Mutations in a minibinder against the type 3 secretion system stator protein

The target was the type 3 secretion system stator protein from Burkholderiales.

Target sequence: MFFVIPVRDKPGCPDDAPPLRVGVASGVVPRETVQAYVQTQDILSAAHEEASRLAQAARFAYDEQRQRGYADGLELARQAQSERMVEVVSRTVDYFERIEQRMVTLVTDAVRRIVCEVPDDVRVLAVVRSVLSVVRNQKQITLRLNPRQVDTVQSHLNDLLIAYPGNGFIDLVADSRITMDACVLESEMGFVEASLEGQLRVLRNVFERVLGSNDETTSSAPHA

Starting 64-residue binder: MSELEKRRKEALEKFDTIKEIVRRFLKQIPGDPDSEAARELYREIQRFRDFFDTPFKALDELLS

Modelled complex:
């Protein structure tokens, strides 16, 4: 004959705790059976506390990993955005360098057209003035010119001497090897060549230096 | 961004320098530096300057 002793509900005990079965013939519970009942409750309480500690540790680890994952995700997003911005800047700078080179060609060609609309006789006088501006204090100067330009320069020779004082004689020599827009100045110090094409080339080189000088000062950005 | 602003300032100074070099060159060759052809060239240089400057402004706003 067996009697069922109900397990009393305690605060924090699992609701599904199994009932203990105690076999007693006369309603008296042996001391050994009571000791076994108490040991079982101690084991269940210890298991409950361990389960509670594990649940708290798991919750803490979950929350910590969630916060770390969010922080890591935010940092990766900031880094990706920074890298994308660097790439956009690099491509923009490369595009502007190409525009700068196109501008050199455009401006040089436009200046050439403006100058070539000036009459030939006016152009050669500008070339002659350019060589005279470089030379100072020469006793005698010889200017070599295209034969078709000698009369033009001769007719302005007094004006050139007044504009560029300090030089003695200017002697004009026709030379068919010299182009219409060129002149060669000869003196004791040597010779100076000038031409419209040479001046336009110098102008182009100046533009290229002005626009191209920055590329040598920086490390290259990555290119796709 | 200090690097972009530095590059922008240098580019604008370069275009202004080129315009002055053109003006001086045209004075030495007896053309009219104030002729219609010269004025059109100065306007075209200014259009390049404005076109060049606009993407820098937009990019600087994006990066700030």
């Amino acid at each position: 004959m067996f009697f069922v002793i109900p397990v009393r509900d305690k605060p924090g005990c699992p609701d599904d705790a199994p009932p203990l079965r105690v076999g007693v013939a006369s309603g008296v519970v042996p001391r050994e059976t009571v000791q076994a009942y108490v040991q079982t409750q101690d084991i269940l309480s210890a298991a409950h506390e361990e389960a509670s500690r594990l649940a708290q540790a798991a919750r803490f680890a979950y929350d910590e990993q969630r916060q770390r994952g969010y922080a890591d995700g935010l940092e990766l997003a900031r880094q990706a955005q920074s890298e994308r911005m660097v790439e956009v800047v690099s491509r923009t700078v490369d595009y502007f360098e190409r525009i700068e080179q196109r501008m050199v060609t455009l401006v040089t060609d436009a200046v050439r057209r403006i100058v070539c609309e000036v009459p030939d006789d006016v152009r050669v006088l500008a070339v002659v003035r350019s060589v005279l501006s470089v030379v100072r204090n020469q006793k005698q100067i010889t200017l070599r010119l295209n034969p078709r330009q000698v009369d033009t320069v001769q007719s302005h020779l007094n004006d050139l001497l007044i504009a560029y004082p300090g030089n003695g004689f200017i002697d004009l020599v026709a030379d068919s090897r010299i182009t219409m827009d060129a002149c060669v100045l000869e003196s004791e110090m040597g010779f100076v060549e000038a031409s419209l094409e040479g001046q336009l080339r110098v102008l182009r080189n100046v533009f290229e230096r002005v626009l191209g000088s920055n590329d040598e000062t920086t490390s290259s950005a990555p290119h796709a | 961004m200090s690097e972009l602003e530095k590059r922008r300032k240098e580019a604008l100074e370069k275009f202004d320098t080129i315009k002055e070099i053109v003006r001086r060159f045209l004075k030495q060759i007896p053309g009219d530096p104030d002729s219609e052809a010269a004025r059109e060239l100065y306007r075209e240089i200014q259009r390049f300057r404005d076109f060049f400057d606009t993407p820098f402004k937009a990019l600087d706003e994006l990066l700030s």

All structures and binding effects described here were predicted by computation, and none was measured.

The first design carried Pro55Arg in the binder's second helix, where proline had rested against target Phe96. The result was a predicted gain, and this design became the parent, the basis for subsequent mutations and comparisons. Arginine kept the Phe96 contact, so the benefit may have come from removing a proline that strained the helix.

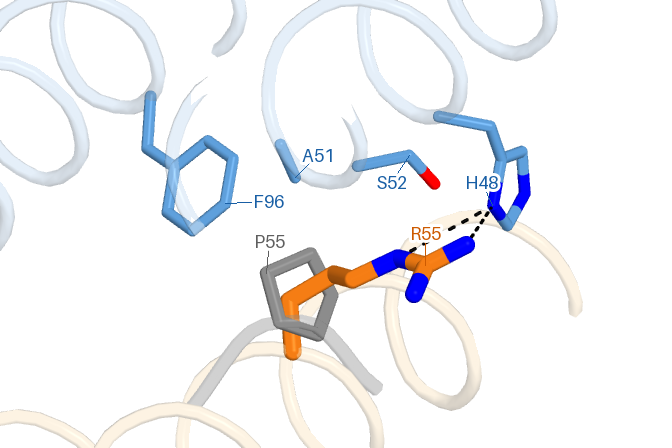
Pro55Arg (old side chain gray, new orange) with target His48, Ala51, Ser52 and Phe96 (blue), the old binder overlaid on the new pose. Dashes in these pictures mark polar contacts in a single prediction; the description keeps to bonds found in a majority of the models.

Arg7Lys changed a first-helix residue that touched target Thr218. The predicted effect was neutral, and the parent was retained. Lysine lay against target Val93 instead, and binder Lys14 formed a salt bridge with target Glu100. Either positive side chain appeared acceptable.

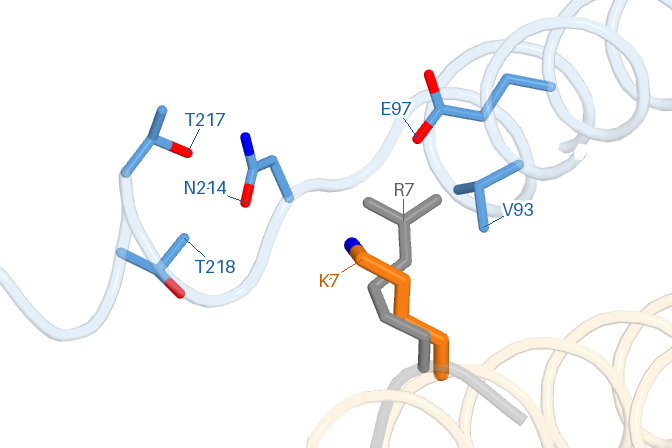
Arg7Lys with target Val93, Glu97 and Thr218.

Glu44Asp shortened an acidic second-helix residue that had no consistent target contact. Predicted binding was essentially unchanged, and the mutation was set aside. Aspartate found no partner either. Elsewhere, binder Lys14 paired with target Glu100, but binder Glu10 approached the like-charged target Asp215 and binder Ile45 left target Val107, changes that may have offset one another.

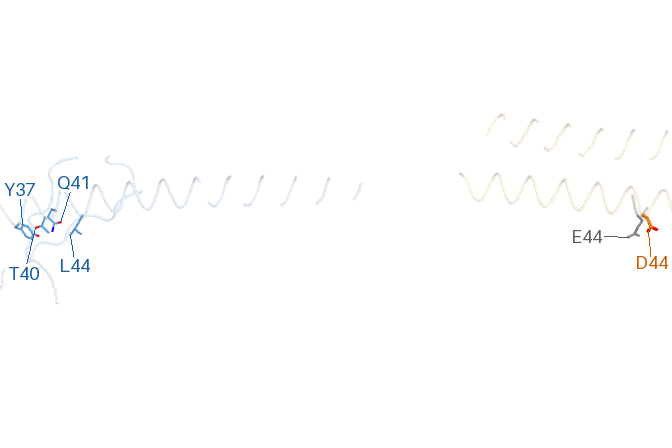
Glu44Asp with target Tyr37, Thr40, Gln41 and Leu44.

Glu40Phe put an aromatic ring at another second-helix position without a steady partner. There was neither a predicted gain nor a loss, so Glu40 stayed. The ring reached target Thr33 and Tyr37, outside the main binding site, where added contact apparently counted for little.

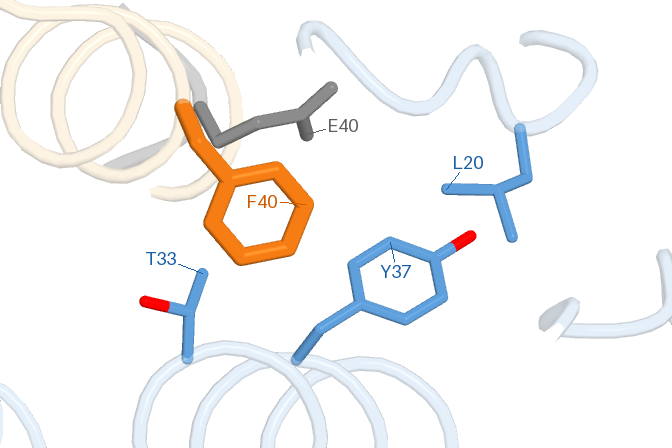
Glu40Phe with target Leu20, Thr33 and Tyr37.

Phe52Tyr added a hydroxyl to a second-helix ring nestled against target Phe96, Ile99 and Glu100. The predicted effect was negligible, and the parent stood. Tyrosine kept Phe96 and hydrogen-bonded to Glu100 but lost Ile99, suggesting an even trade of nonpolar packing for a polar bond.

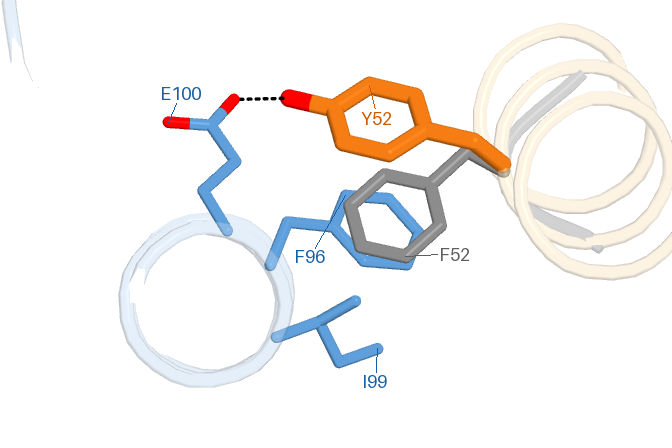
Phe52Tyr with target Phe96, Ile99 and Glu100.

Arg47Lys exchanged basic residues at a second-helix position that did not reliably touch the target. The design was predicted to match the parent and was not kept. Lysine likewise stayed free. Binder Lys14 gained a salt bridge to target Glu100 and a hydrogen bond to the backbone of target Ser213, without evident benefit.

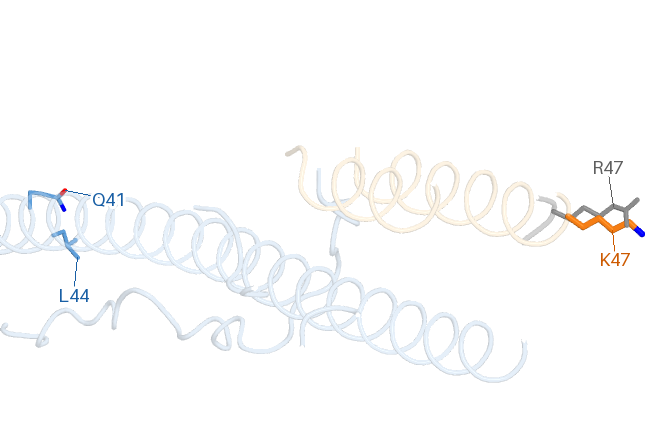
Arg47Lys with target Gln41 and Leu44.

Phe51Leu replaced a second-helix ring that only grazed target Phe96. Its predicted effect was neutral, leaving the parent in place. Leucine brushed target Tyr95, and binder Ile18 picked up target Val107. So marginal a contact probably did not require an aromatic ring.

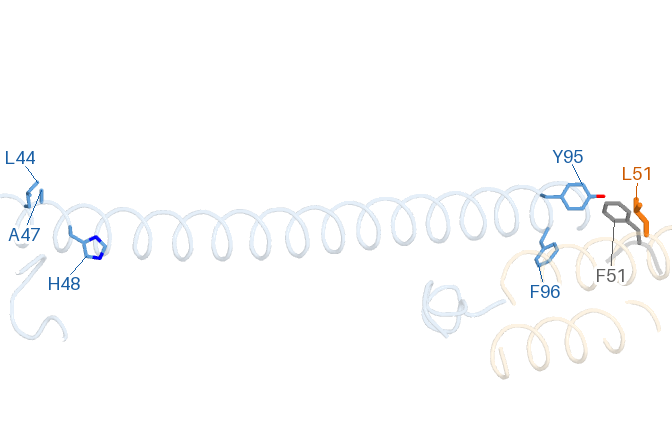
Phe51Leu with target Leu44, His48, Tyr95 and Phe96.

Ile18Lys altered the first helix where isoleucine sat among target Phe207, Val210 and Leu211. A large predicted loss followed, and the mutation was rejected. The complex could not be modelled reliably, so no new contacts could be assigned. The likely cause was the cost of burying a charge in a hydrophobic patch.

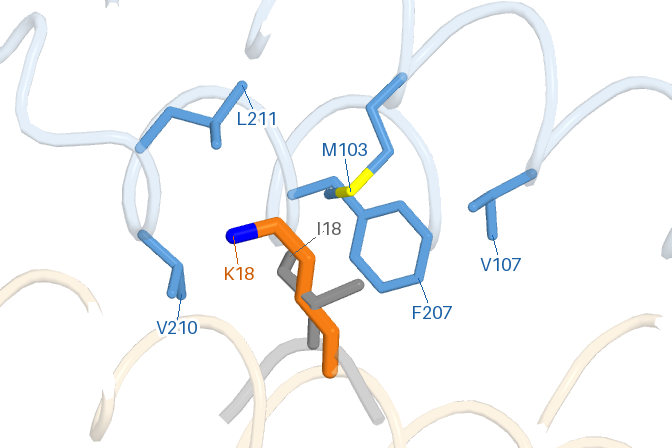
Ile18Lys with target Phe207, Val210 and Leu211.

Ile29Met, near the end of the first helix, replaced a residue touching target Val115 and Gln199. The predicted effect was positive, and this design became the parent. Methionine held both contacts and added target Ala126, while binder Lys14 paired with target Glu100. Since that salt bridge had also appeared in neutral designs, the reach of the flexible, unbranched methionine was the likelier explanation.

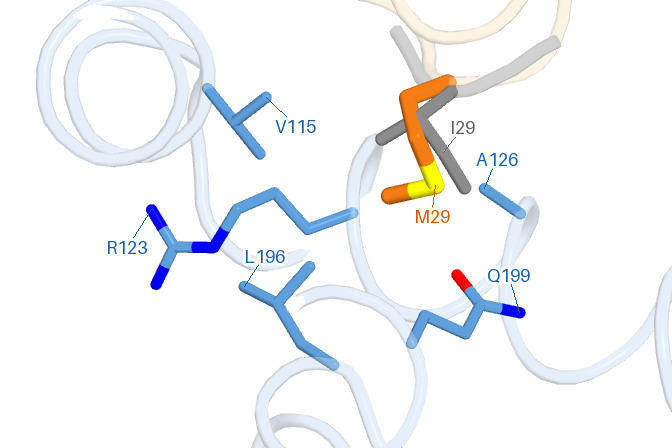
Ile29Met with target Val115, Ala126 and Gln199.

Phe48Val reduced a second-helix side chain that lay on target Ile99 and Met103. It produced a predicted gain and was carried forward. Valine touched only Met103. The contacts alone did not explain the gain, although a smaller side chain may have let the helix settle more comfortably.

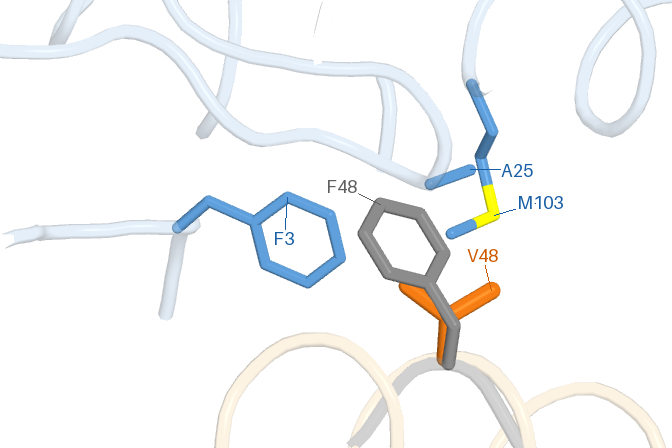
Phe48Val with target Phe3, Ala25 and Met103, the old binder overlaid on the new pose.

Glu44Val+Phe52Lys changed two second-helix residues, the unengaged Glu44 and the ring contacting target Phe96, Ile99 and Glu100. The predicted effect was strongly negative, and both mutations were discarded. Val44 skimmed target Leu106, while Lys52 kept Phe96 and formed a salt bridge with Glu100 but lost Ile99. Binder Phe15 and Leu62 also parted from target Leu211 and Met85, respectively. An ion pair may have been a poor substitute for aromatic packing, though neither mutation was tested alone.

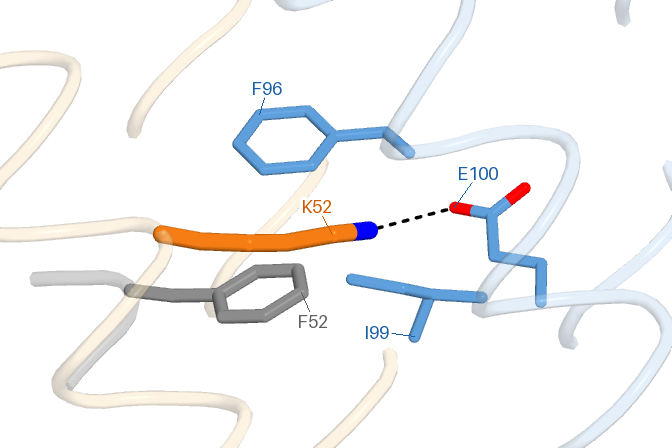
Phe52Lys with target Phe96, Ile99 and Glu100.

In Ala11Arg+Phe51Ile, the first-helix alanine had lacked a stable contact, and the phenylalanine had lightly touched target Phe96. The pair gave a large predicted loss and was dropped. Arg11 took over the salt bridge to target Glu100 from binder Lys14, Ile51 made no lasting contact, and binder Phe15 lost target Leu211. The bulky arginine may have disturbed nearby packing, or the β-branched isoleucine may have fitted less well than leucine had.

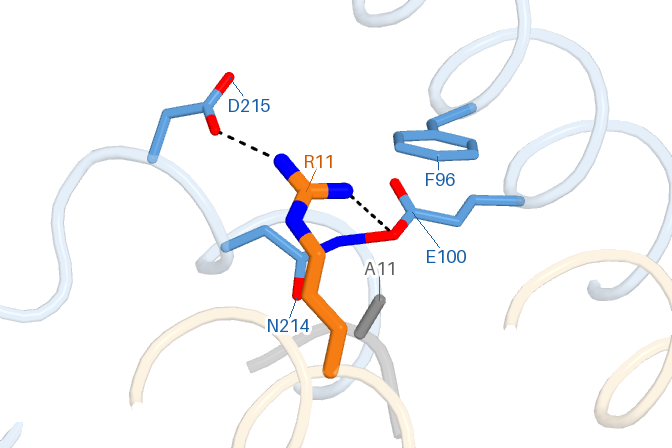
Ala11Arg with target Phe96, Glu100, Asn214 and Asp215.

Pro30Thr+Phe56Tyr replaced a proline against target Val122 and Ala126, at the end of the first helix, and a second-helix ring against target Phe96. With a predicted gain, the design became the parent. Thr30 contacted target Val115 and Val118 instead, Tyr56 stayed on Phe96, and binder Ile18 lost target Val107. Threonine's methyl group and freer backbone may have suited these valines, but the gain could not be assigned to either mutation.

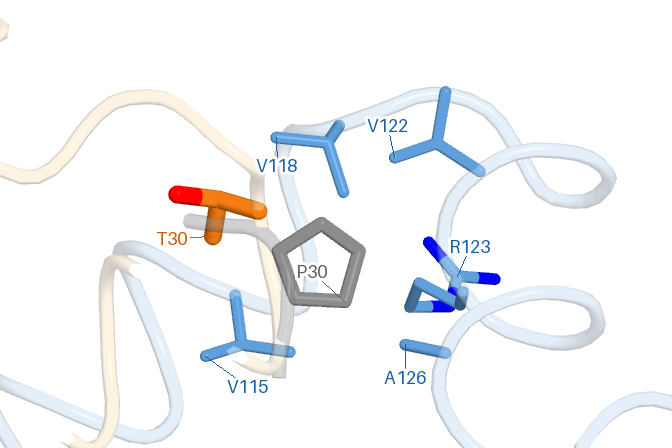
Pro30Thr with target Val115, Val118, Val122 and Ala126.

Leu26Pro+Tyr56Val changed the first-helix leucine on target Ile114 and the ring on target Phe96. The predicted loss was large, and the parent was kept. No dependable model of the complex emerged. Proline plausibly disrupted the helix, and valine may have been too short to cover Phe96, but their contributions were not separated.

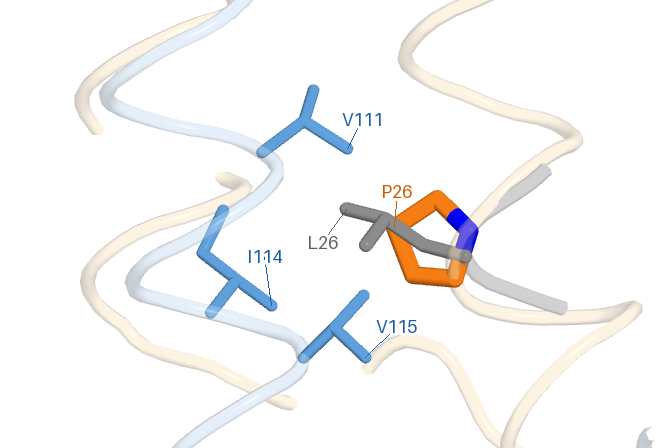
Leu26Pro with target Val111, Ile114 and Val115.

Leu41Phe enlarged a second-helix residue that met target Ala110 and Ile114. Predicted binding stayed level, so leucine was retained. Phenylalanine kept both contacts and added target Val107, but binder Ile45 lost Val107 and binder Ile21 lost target Phe207. The extra bulk seemed merely to redistribute the packing.

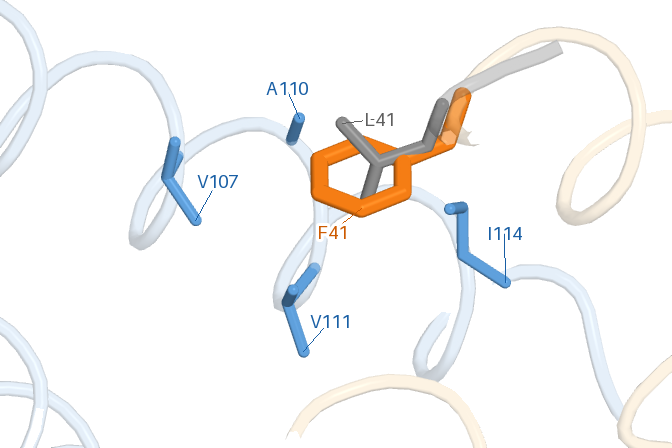
Leu41Phe with target Val107, Ala110, Val111 and Ile114.

Leu26Asp changed only the leucine resting on target Ile114. Its predicted effect was strongly negative, and it was not adopted. Aspartate scarcely reached Ile114. Along the same helix, binder Ile21, Val22 and Phe25 lost target Val206, Val111 and Gln199, respectively, although Phe25 gained target Val115. This position probably needed a hydrophobic, helix-favoring residue, consistent with the earlier proline-containing design.

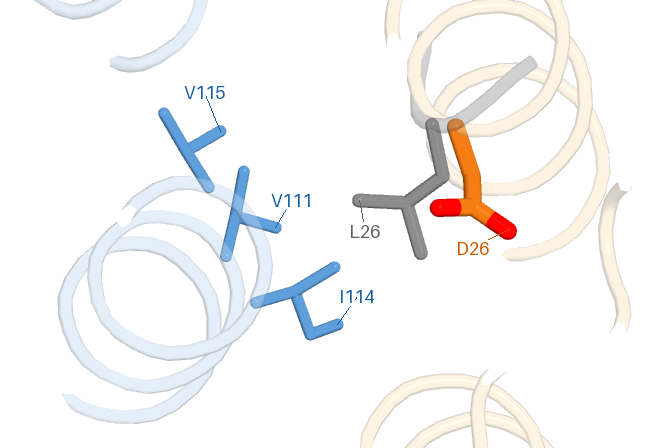
Leu26Asp with target Val111, Ile114 and Val115.

Phe15Ser+Leu63Val shrank a first-helix residue on target Met103 and Leu211 and a residue near the binder's C-terminus on target Val89. The combined predicted effect was neutral, and neither was kept. Ser15 made only glancing contact with Met103, and Val63 shifted to target Met85. Binder Ile18 lost target Val210 and Leu211, while binder Phe51 gained target Phe96. The contacts did not explain why so much lost packing was tolerated.

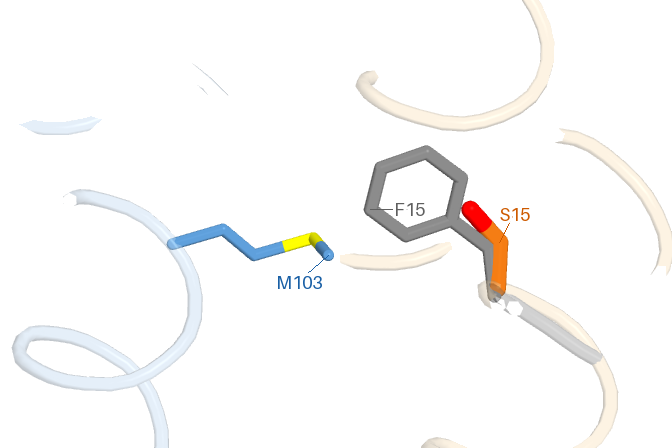
Phe15Ser with target Met103, the old binder overlaid on the new pose.

Gln28Phe+Ala37Val replaced a first-helix glutamine in faint contact with target Ala126, Ser130 and Gln199, and a second-helix alanine against target Ile114. No appreciable change was predicted, and the parent remained. Phe28 lay against target Arg129 and Ser130, and Val37 stayed on Ile114. That polar edge may have offered a ring little hydrophobic surface to bury.

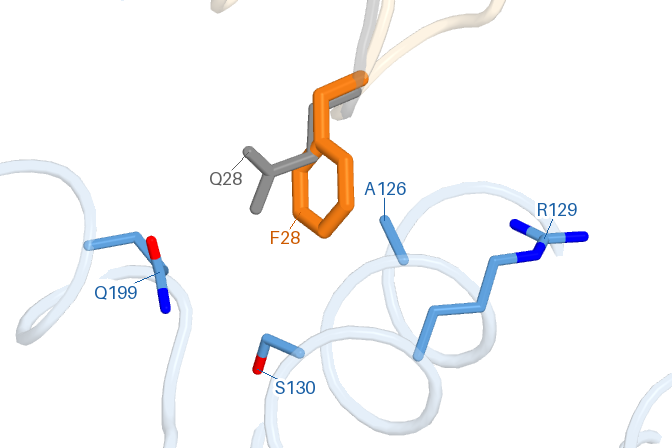
Gln28Phe with target Ala126, Arg129, Ser130 and Gln199.

The best design overall was Ile29Met+Pro30Thr+Phe48Val+Pro55Arg+Phe56Tyr, which showed a large predicted gain over the starting binder and a confidently modelled interface.

Final sequence: MSELEKRRKEALEKFDTIKEIVRRFLKQMTGDPDSEAARELYREIQRVRDFFDTRYKALDELLS

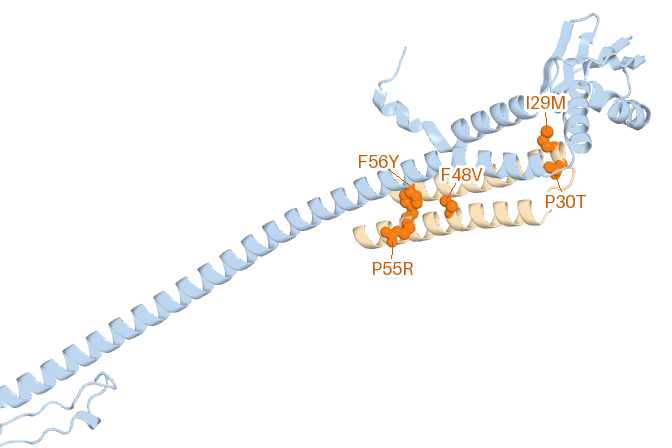
The final complex, with the target pale blue, the binder pale orange and side chains that differ from the start as orange spheres.

Taken together, the predictions favored two unbroken helices presenting a largely hydrophobic face. On the first helix, binder Ile18, Ile21, Val22 and Phe25 covered a surface including target Val111, Leu200, Leu203, Phe207, Val210 and Leu211, while binder Leu26 covered target Ile114. Positions 18 and 26 gave the clearest evidence of needing nonpolar side chains. At the end of this helix, beside target Val115, methionine was preferred to isoleucine at binder position 29, and Thr30 was favored jointly with Tyr56.

On the second helix, the predictions supported leucine or phenylalanine at position 41 against target Ala110 and Ile114, and valine over phenylalanine at 48 against target Met103. Around target Phe96, the favored designs had aromatic rings at binder positions 52 and 56 and arginine rather than proline at 55. Extra peripheral contacts and polar bonds to target Glu100 brought no consistent predicted benefit. The predictions argued most directly against charges at binder positions 18 and 26 and, from paired mutations only, suggested avoiding proline at 26, loss of the ring at 52 or 56, and Arg11 together with Ile51.